Mutating an antibody Fv against a DUF6898 domain-containing protein

The target is a DUF6898 domain-containing protein from Rhodospirillales: MAGDIDVGEVLFEFIRVGNAVKVTAFHVPTLTEISIVGARGASEAHLKLLGLKRLEYVLAKQRGEG

The starting Fv, numbered sequentially along each chain, is: VH: QVQLVQSGAEVKKPGASVKVSCKASGYTFTNHGINWVRQATGQGLEWMGGMIIIFDIIGYAQKFQGRVTMTTNTAISTAYMELSSLRSEDTAVYYCVRELPLGPLGLPTGVYDPWGQGTLVTVSS VL: QSVLTQPPSASGTPGQRVTISCSGSSSIGDDTKISWYQQLPGTAPKLLIYSNNKRPSGVPDRFSGSKSGTSASLAIGGLQSEDEADYYCAAPDDNVALLVVFGGGTRLTVL

The two are predicted to dock like this:
């Protein structure tokens, strides 16, 4: 069971939109960008994790891993 | 060989703090999660908190929020868990665990391998 | 927080097959990945099964896992005296970031 994975860099942007936060995550190695909407009161860690989960889903679909 | 080696047993008085260290070897420390799980004598396993080191994401169980701090020193591949305002019910063995990643971003799987050897913390007056 | 329920104890005789259940109607769904841990007396837990039914290197094939509906099972065939241990199921929580929920544990006695 190996854990030798090269994740690469992910950049985050958080923009308040009313009572929600638009979270944009950008995966630098693949130039893949996603956005999700989170609750304004959620912690930064929670918002980052939501963005990362969406980004991982998209990256997995690109690699045929779905 | 992947290994997590924890600091030695501690005896503390109520109200004190304890800081347990966990030295990792045999893998790239920042590419995996580190979590802390405790076990009171004769009891089950209780998740305390965890972190995704490369993304600087930390989560704590609500029960410990405000009393627990989890940190790392990546230069020496070491994780730390500090628990403050100790009570007798905090007497337990504290384990650090490596959380295995999955997928292109290496997100946490909830799978723990290996476990540290455990650190007994005894809280008594 | 979700709950995973295990029987508190199980028993078997050497050579027999034993199953340990892990149930959680709100915790176990189609996408849930269950892991199992073995804790021998006086030692740290050890990963036994991951992704519902996969064995890490070094775990004998007499240990197997399965998941169906809202329930998961660990099966131990060819029971041996060294299998006497506590067994825990675990799963990530869908609602709390990073949280892993453990079952209450099953103490297996080899008679």
């Amino acid at each position: 069971m190996a854990g030798d994975i090269d994740v690469g860099e992910v950049l985050f942007e958080f923009i308040r939109v009313g009572n929600a936060v638009k979270v944009t995550a950008f995966h630098v190695p693949t130039l893949t960008e996603i956005s999700i909407v989170g609750a304004r009161g959620a912690s930064e860690a929670h918002l980052k994790l939501l963005g990362l989960k969406r980004l991982e889903y998209v990256l997995a679909k690109q690699r045929g891993e779905g | 060989q992947v290994q997590l080696v924890q600091s030695g047993a501690e005896v503390k008085k109520p109200g004190a703090s304890v800081k347990v260290s966990c030295k990792a070897s045999g893998y790239t420390f920042t590419n995996h999660g580190i979590n802390w799980v405790r076990q009171a004598t004769g009891q089950g396993l209780e998740w305390m908190g965890g972190m995704i080191i490369i993304f600087d994401i930390i989560g704590y169980a609500q029960k410990f929020q405000g009393r627990v701090t989890m940190t790392t020193n990546t230069a020496i591949s070491t994780a730390y868990m500090e628990l403050s305002s100790l009570r007798s019910e905090d007497t337990a063995v504290y384990y650090c665990v490596r959380e295995l990643p999955l997928g292109p971003l290496g997100l946490p799987t909830g799978v723990y391998d290996p476990w540290g050897q455990g650190t007994l913390v005894t809280v008594s007056s | 927080q979700s709950v995973l329920t295990q029987p508190p104890s199980a028993s078997g005789t050497p050579g027999q097959r034993v199953t340990i259940s892990c149930s959680g109607s709100s915790s176990i769904g189609d996408d849930t990945k269950i892991s199992w841990y073995q804790q021998l007396p006086g030692t740290a837990p050890k990963l036994l099964i991951y992704s519902n039914n996969k064995r890490p290197s070094g775990v004998p094939d007499r240990f197997s896992g399965s998941k169906s509906g809202t329930s998961a099972s660990l099966a131990i065939g060819g029971l041996q005296s060294e299998d006497e241990a506590d067994y825990y199921c675990a799963a990530p929580d869908d609602n709390v970031a990073l949280l892993v929920v453990f079952g209450g544990g099953t103490r297996l006695t080899v008679l």

All structures and binding effects described here are computed, and none is measured.

The first step makes heavy-chain P101N/L107A in CDR-H3. P101 has no stable contact with the target, whereas L107 lies against the target's helical residues L52, K53 and E56. The change decreases predicted affinity, so the starting design remains the template. The variant cannot be placed reliably, but alanine probably covers less of the helix, and losing proline may loosen the loop.

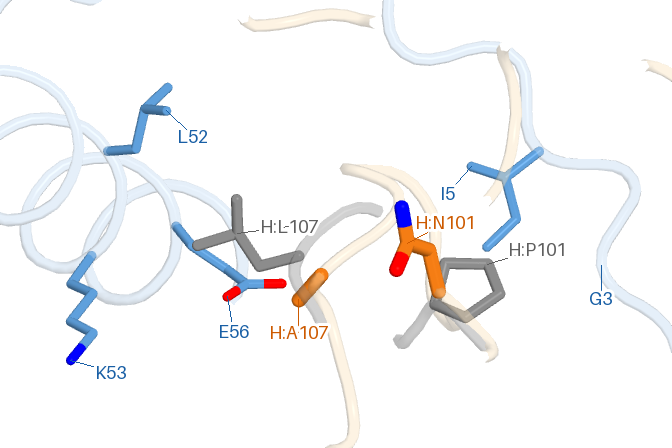
Heavy-chain P101N/L107A overlaid on the starting pose, with old side chains gray, new ones orange, and target G3, I5, L52, K53 and E56 blue. In every panel, a dashed line is a polar contact in that particular model; the text counts only contacts that most of the models share.

Heavy-chain G106H replaces a CDR-H3 glycine that only grazes target I5, V7 and E56. The mutation strengthens predicted binding and enters the template. The histidine rests against target I5 and V7 and hydrogen-bonds to the I5 backbone. Its ring likely suits this target loop by offering both a flat face for aliphatic side chains and a polar edge for the main chain.

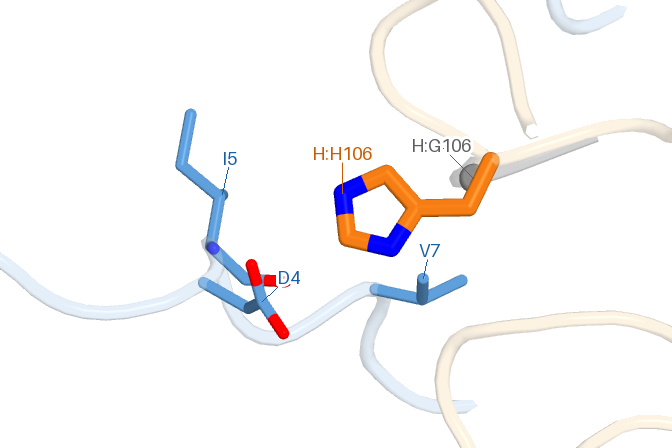
Heavy-chain G106H beside target D4, I5 and V7.

The next step combines heavy-chain I58E in CDR-H2 with light-chain N95Y in CDR-L3, where the old residues brush target A45 and H46, respectively. With both in place, the target is predicted to be engaged better than by the template, and both are kept. Their own contacts stay marginal, although heavy-chain N31 now meets target G3 and hydrogen-bonds to its backbone. The local contacts do not explain the gain, and neither mutation can be credited alone.

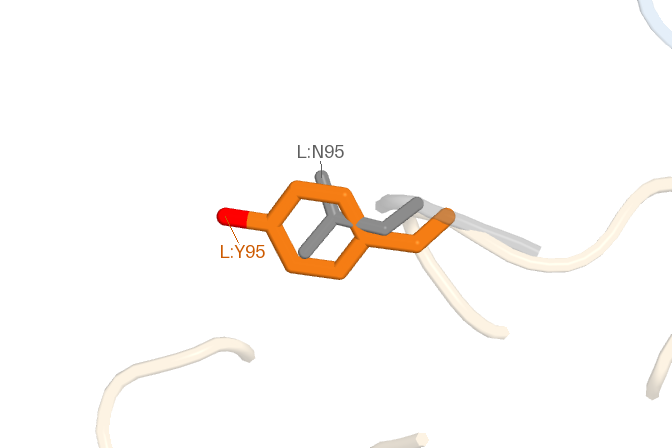
Light-chain N95Y, with no target residue near enough to draw.

Heavy-chain P104L/L107R alters two CDR-H3 residues lying along the target helix, P104 against E56, L59, A60 and R63, and L107 against L52, K53 and E56. With this pair installed, the Fv is expected to prove a far inferior binder, and the template stands. No dependable structure emerges. Leucine may relax a turn held by proline, while arginine would bring positive charge close to target K53.

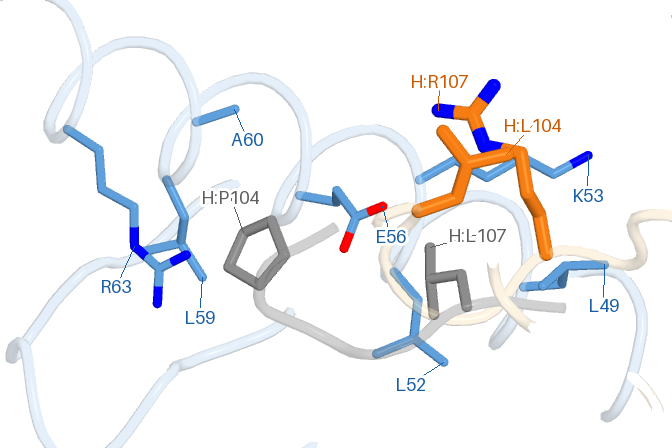
Heavy-chain P104L/L107R overlaid on the template's pose, with target L49, L52, K53, E56, L59, A60 and R63.

Heavy-chain N31L/L107R pairs the same mutation at the helix with replacement of the CDR-H1 asparagine bonded to target G3. Carrying both, the binder is greatly impaired in predicted binding relative to the template and is set aside. Its placement is uncertain, but a leucine side chain cannot form hydrogen bonds. The recurring arginine is also suspect, though it is not tested alone.

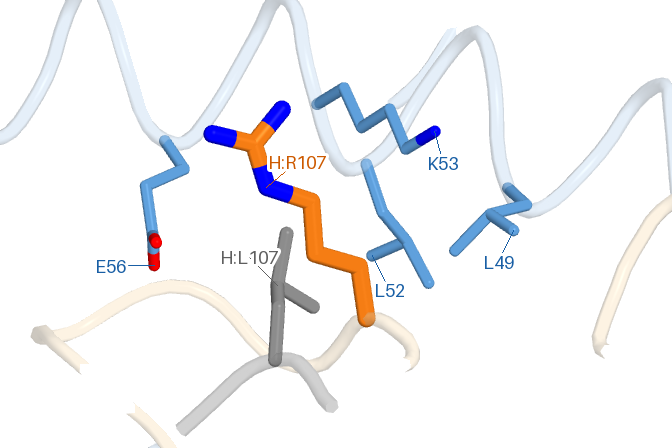
Heavy-chain L107R overlaid on the template's pose, with target L49, L52, K53 and E56.

Light-chain Y95E exchanges the tyrosine that skims target H46. This change lowers computed affinity, so tyrosine stays. The glutamate finds no lasting contact, and heavy-chain N31 loses its hold on target G3. A neutral aromatic residue may suit this edge better than an acid, perhaps through an indirect effect on how the Fv sits.

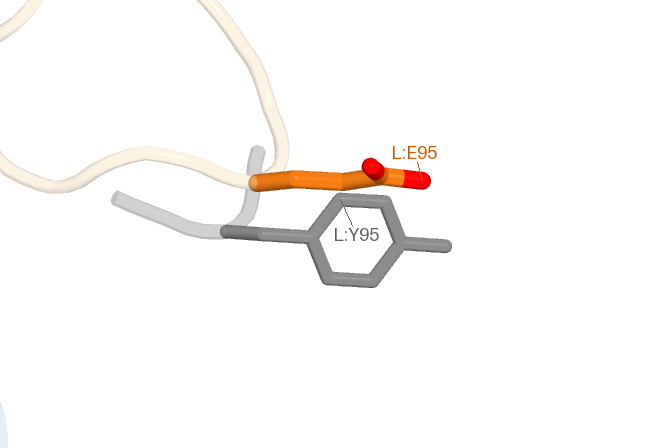
Light-chain Y95E, with no target residue within drawing range.

Heavy-chain E58H/L107A replaces the glutamate at the fringe of target A45 and the leucine against target L52, K53 and E56. The pair greatly weakens predicted binding and is dropped. Without a trustworthy model, lost packing on the helix is a plausible cause, but the histidine may also contribute.

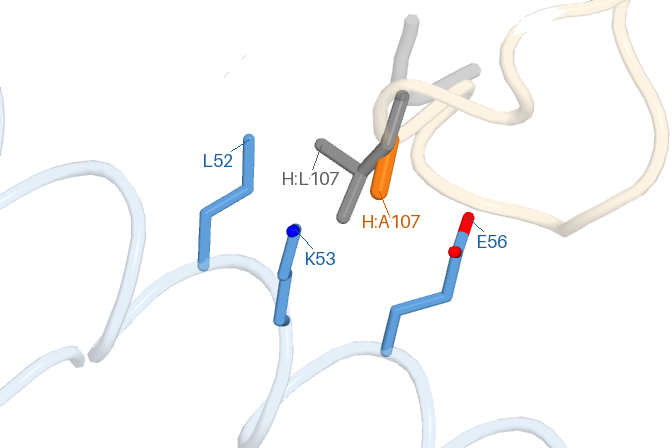
Heavy-chain L107A with target L52, K53 and E56.

Heavy-chain I52L/F55L changes CDR-H2, where I52 lightly touches target L49 and F55 nestles against target V7, V10 and L52. With these leucines in place, modelled engagement is far worse than with the template, which is retained. The new contacts are unresolved. Phenylalanine spans loop, strand and helix residues of the target, and leucine may be too small to do the same, although altered branching at heavy-chain position 52 could matter too.

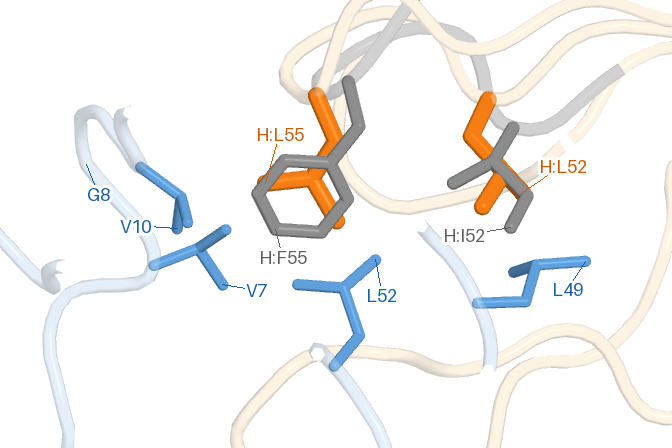
Heavy-chain I52L/F55L with target V7, G8, V10, L49 and L52.

Also in CDR-H2, heavy-chain I54V/E58L shortens the isoleucine resting on target V7 and removes the charge near target A45. With the pair installed, the Fv is predicted to be an inferior binder and is not carried forward. V54 no longer holds a contact, while L58 remains marginal to target A45. Valine probably falls short of V7, but its effect cannot be separated from the loss of glutamate.

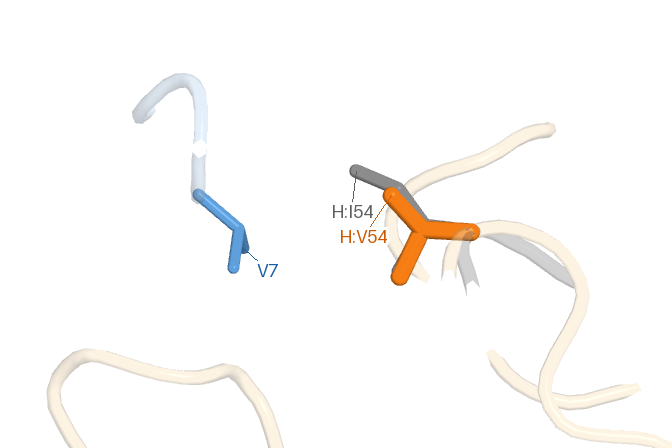
Heavy-chain I54V beside target V7.

Heavy-chain T28L/I53P replaces a CDR-H1 threonine hydrogen-bonded to target D4 and a CDR-H2 isoleucine with no persistent contact. Carrying these mutations, the binder is greatly improved in predicted binding and becomes the template. L28 lies against target D4 and D6 and makes a backbone hydrogen bond to D4. Heavy-chain H32 gains a hydrogen bond to D4, and N31 moves from target G3 to V7, packing against it and bonding to its backbone, while heavy-chain L105 leaves V7. A fuller grip on the target's N-terminal loop likely underlies the gain. P53 still has no steady contact but may stiffen CDR-H2, so the credit belongs to the pair.

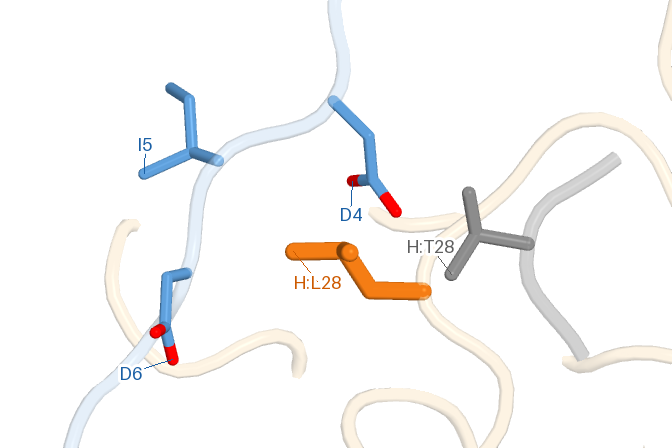
Heavy-chain T28L with target D4, I5 and D6.

The following step joins heavy-chain L105E to light-chain Y95M. L105, in CDR-H3, sits against target L55, E56 and L59 and makes a backbone hydrogen bond to E56, while Y95 only grazes target H46. The change sharply decreases predicted affinity and is discarded. No reliable complex results, but glutamate would put negative charge among leucines and beside target E56, a likely mismatch. The methionine's share is unknown.

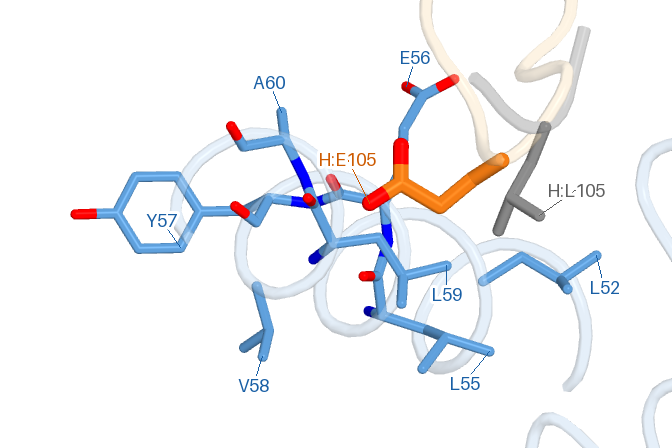
Heavy-chain L105E overlaid on the template's pose, with target L52, L55, E56, Y57, V58, L59 and A60.

Heavy-chain L105A trims the same leucine, which covers target L55, E56 and L59, to a methyl group. The mutation greatly weakens computed binding, and leucine is kept. Although the variant's position is uncertain, this step isolates the side chain. Alanine adds no charge and could still make the backbone hydrogen bond, so lost hydrophobic packing is the likely cause.

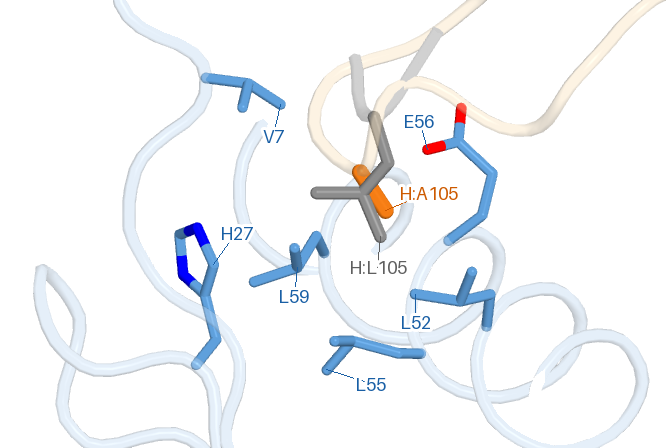
Heavy-chain L105A with target V7, H27, L52, L55, E56 and L59.

Heavy-chain H106Q/L107V changes the histidine on target I5 and V7 and the leucine on target L52, K53 and E56. With both in place, the target is predicted to be engaged far less well, and the template is unchanged. No contacts can be assigned with confidence. Glutamine lacks the flat ring and valine has less reach than leucine, so either could loosen the fit.

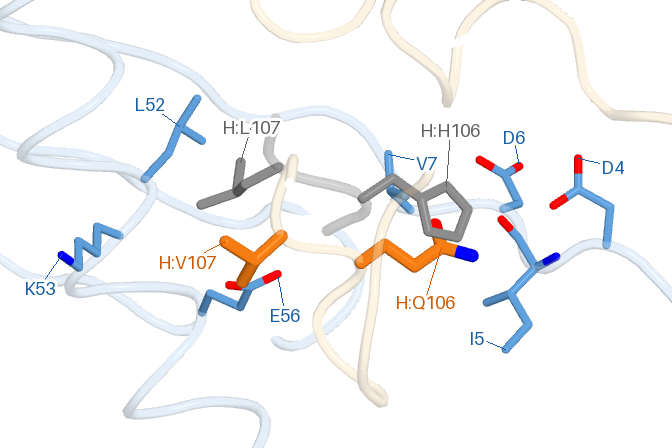
Heavy-chain H106Q/L107V overlaid on the template's pose, with target D4, I5, D6, V7, L52, K53 and E56.

Heavy-chain L105G removes the side chain covering target L55, E56 and L59, while light-chain Y95N restores the original residue near target H46. With these installed, the Fv is expected to be a much poorer binder, and neither is adopted. The bound arrangement is unresolved. Glycine presumably forfeits packing as alanine does and adds flexibility, though the light-chain reversion may also count.

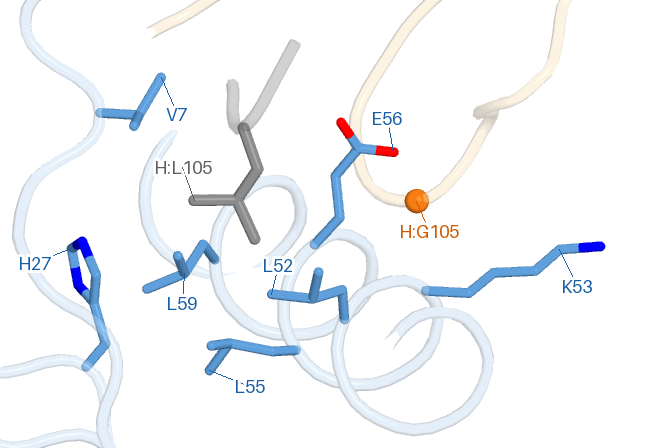
Heavy-chain L105G overlaid on the template's pose, with target V7, H27, L52, K53, L55, E56 and L59.

Heavy-chain L107Y puts an aromatic ring where leucine meets target L52, K53 and E56. Carrying it, the binder is severely impaired in predicted binding relative to the template, so leucine stays. Tyrosine gives up those contacts and merely brushes target L49. Heavy-chain L105 picks up target L52 and light-chain L98 picks up target L49, but heavy-chain L28 loses target D4 and D6. The ring seems too bulky for the site and may shift the whole Fv.

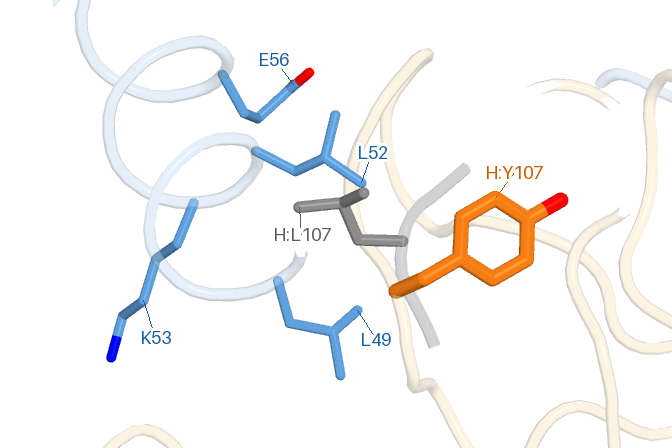
Heavy-chain L107Y with target L49, L52, K53 and E56.

The best design carries heavy-chain T28L/I53P/I58E/G106H and light-chain N95Y. It has a confidently modelled interface and is predicted to bind far better than the starting Fv. Its sequence is: VH: QVQLVQSGAEVKKPGASVKVSCKASGYLFTNHGINWVRQATGQGLEWMGGMIPIFDIEGYAQKFQGRVTMTTNTAISTAYMELSSLRSEDTAVYYCVRELPLGPLHLPTGVYDPWGQGTLVTVSS VL: QSVLTQPPSASGTPGQRVTISCSGSSSIGDDTKISWYQQLPGTAPKLLIYSNNKRPSGVPDRFSGSKSGTSASLAIGGLQSEDEADYYCAAPDDYVALLVVFGGGTRLTVL

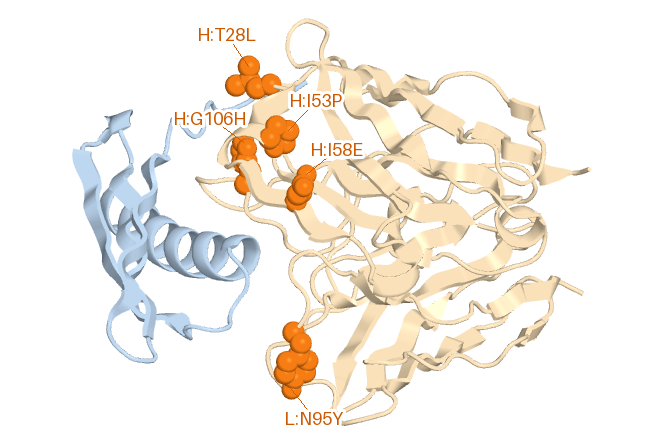
The whole final complex, with the target pale blue, the binder pale orange and side chains that differ from the start as orange spheres.

The predictions favor a binder that holds the target's helical face and N-terminal loop together, mainly through the heavy chain. Along target L52 to L59, they favor leucine at heavy-chain positions 105 and 107, with P104 alongside. On the loop, they favor packing combined with hydrogen bonds, supplied by heavy-chain L28, N31 and H32, and a histidine ring at position 106 against target I5 and V7. Heavy-chain I54 and F55 add large hydrophobic side chains around V7, although they are tested only in paired mutations. Heavy-chain I57 and P108 and light-chain A97 provide nonpolar cover around target A45 and L49 but are never varied.

The clearest things to avoid are alanine at heavy-chain position 105, tyrosine at 107 and glutamate at light-chain position 95. Paired mutations also argue, less directly, against glycine or glutamate at heavy-chain position 105 and against alanine, valine or arginine at 107. On this helix, the predictions favor an uncharged aliphatic side chain of leucine's size.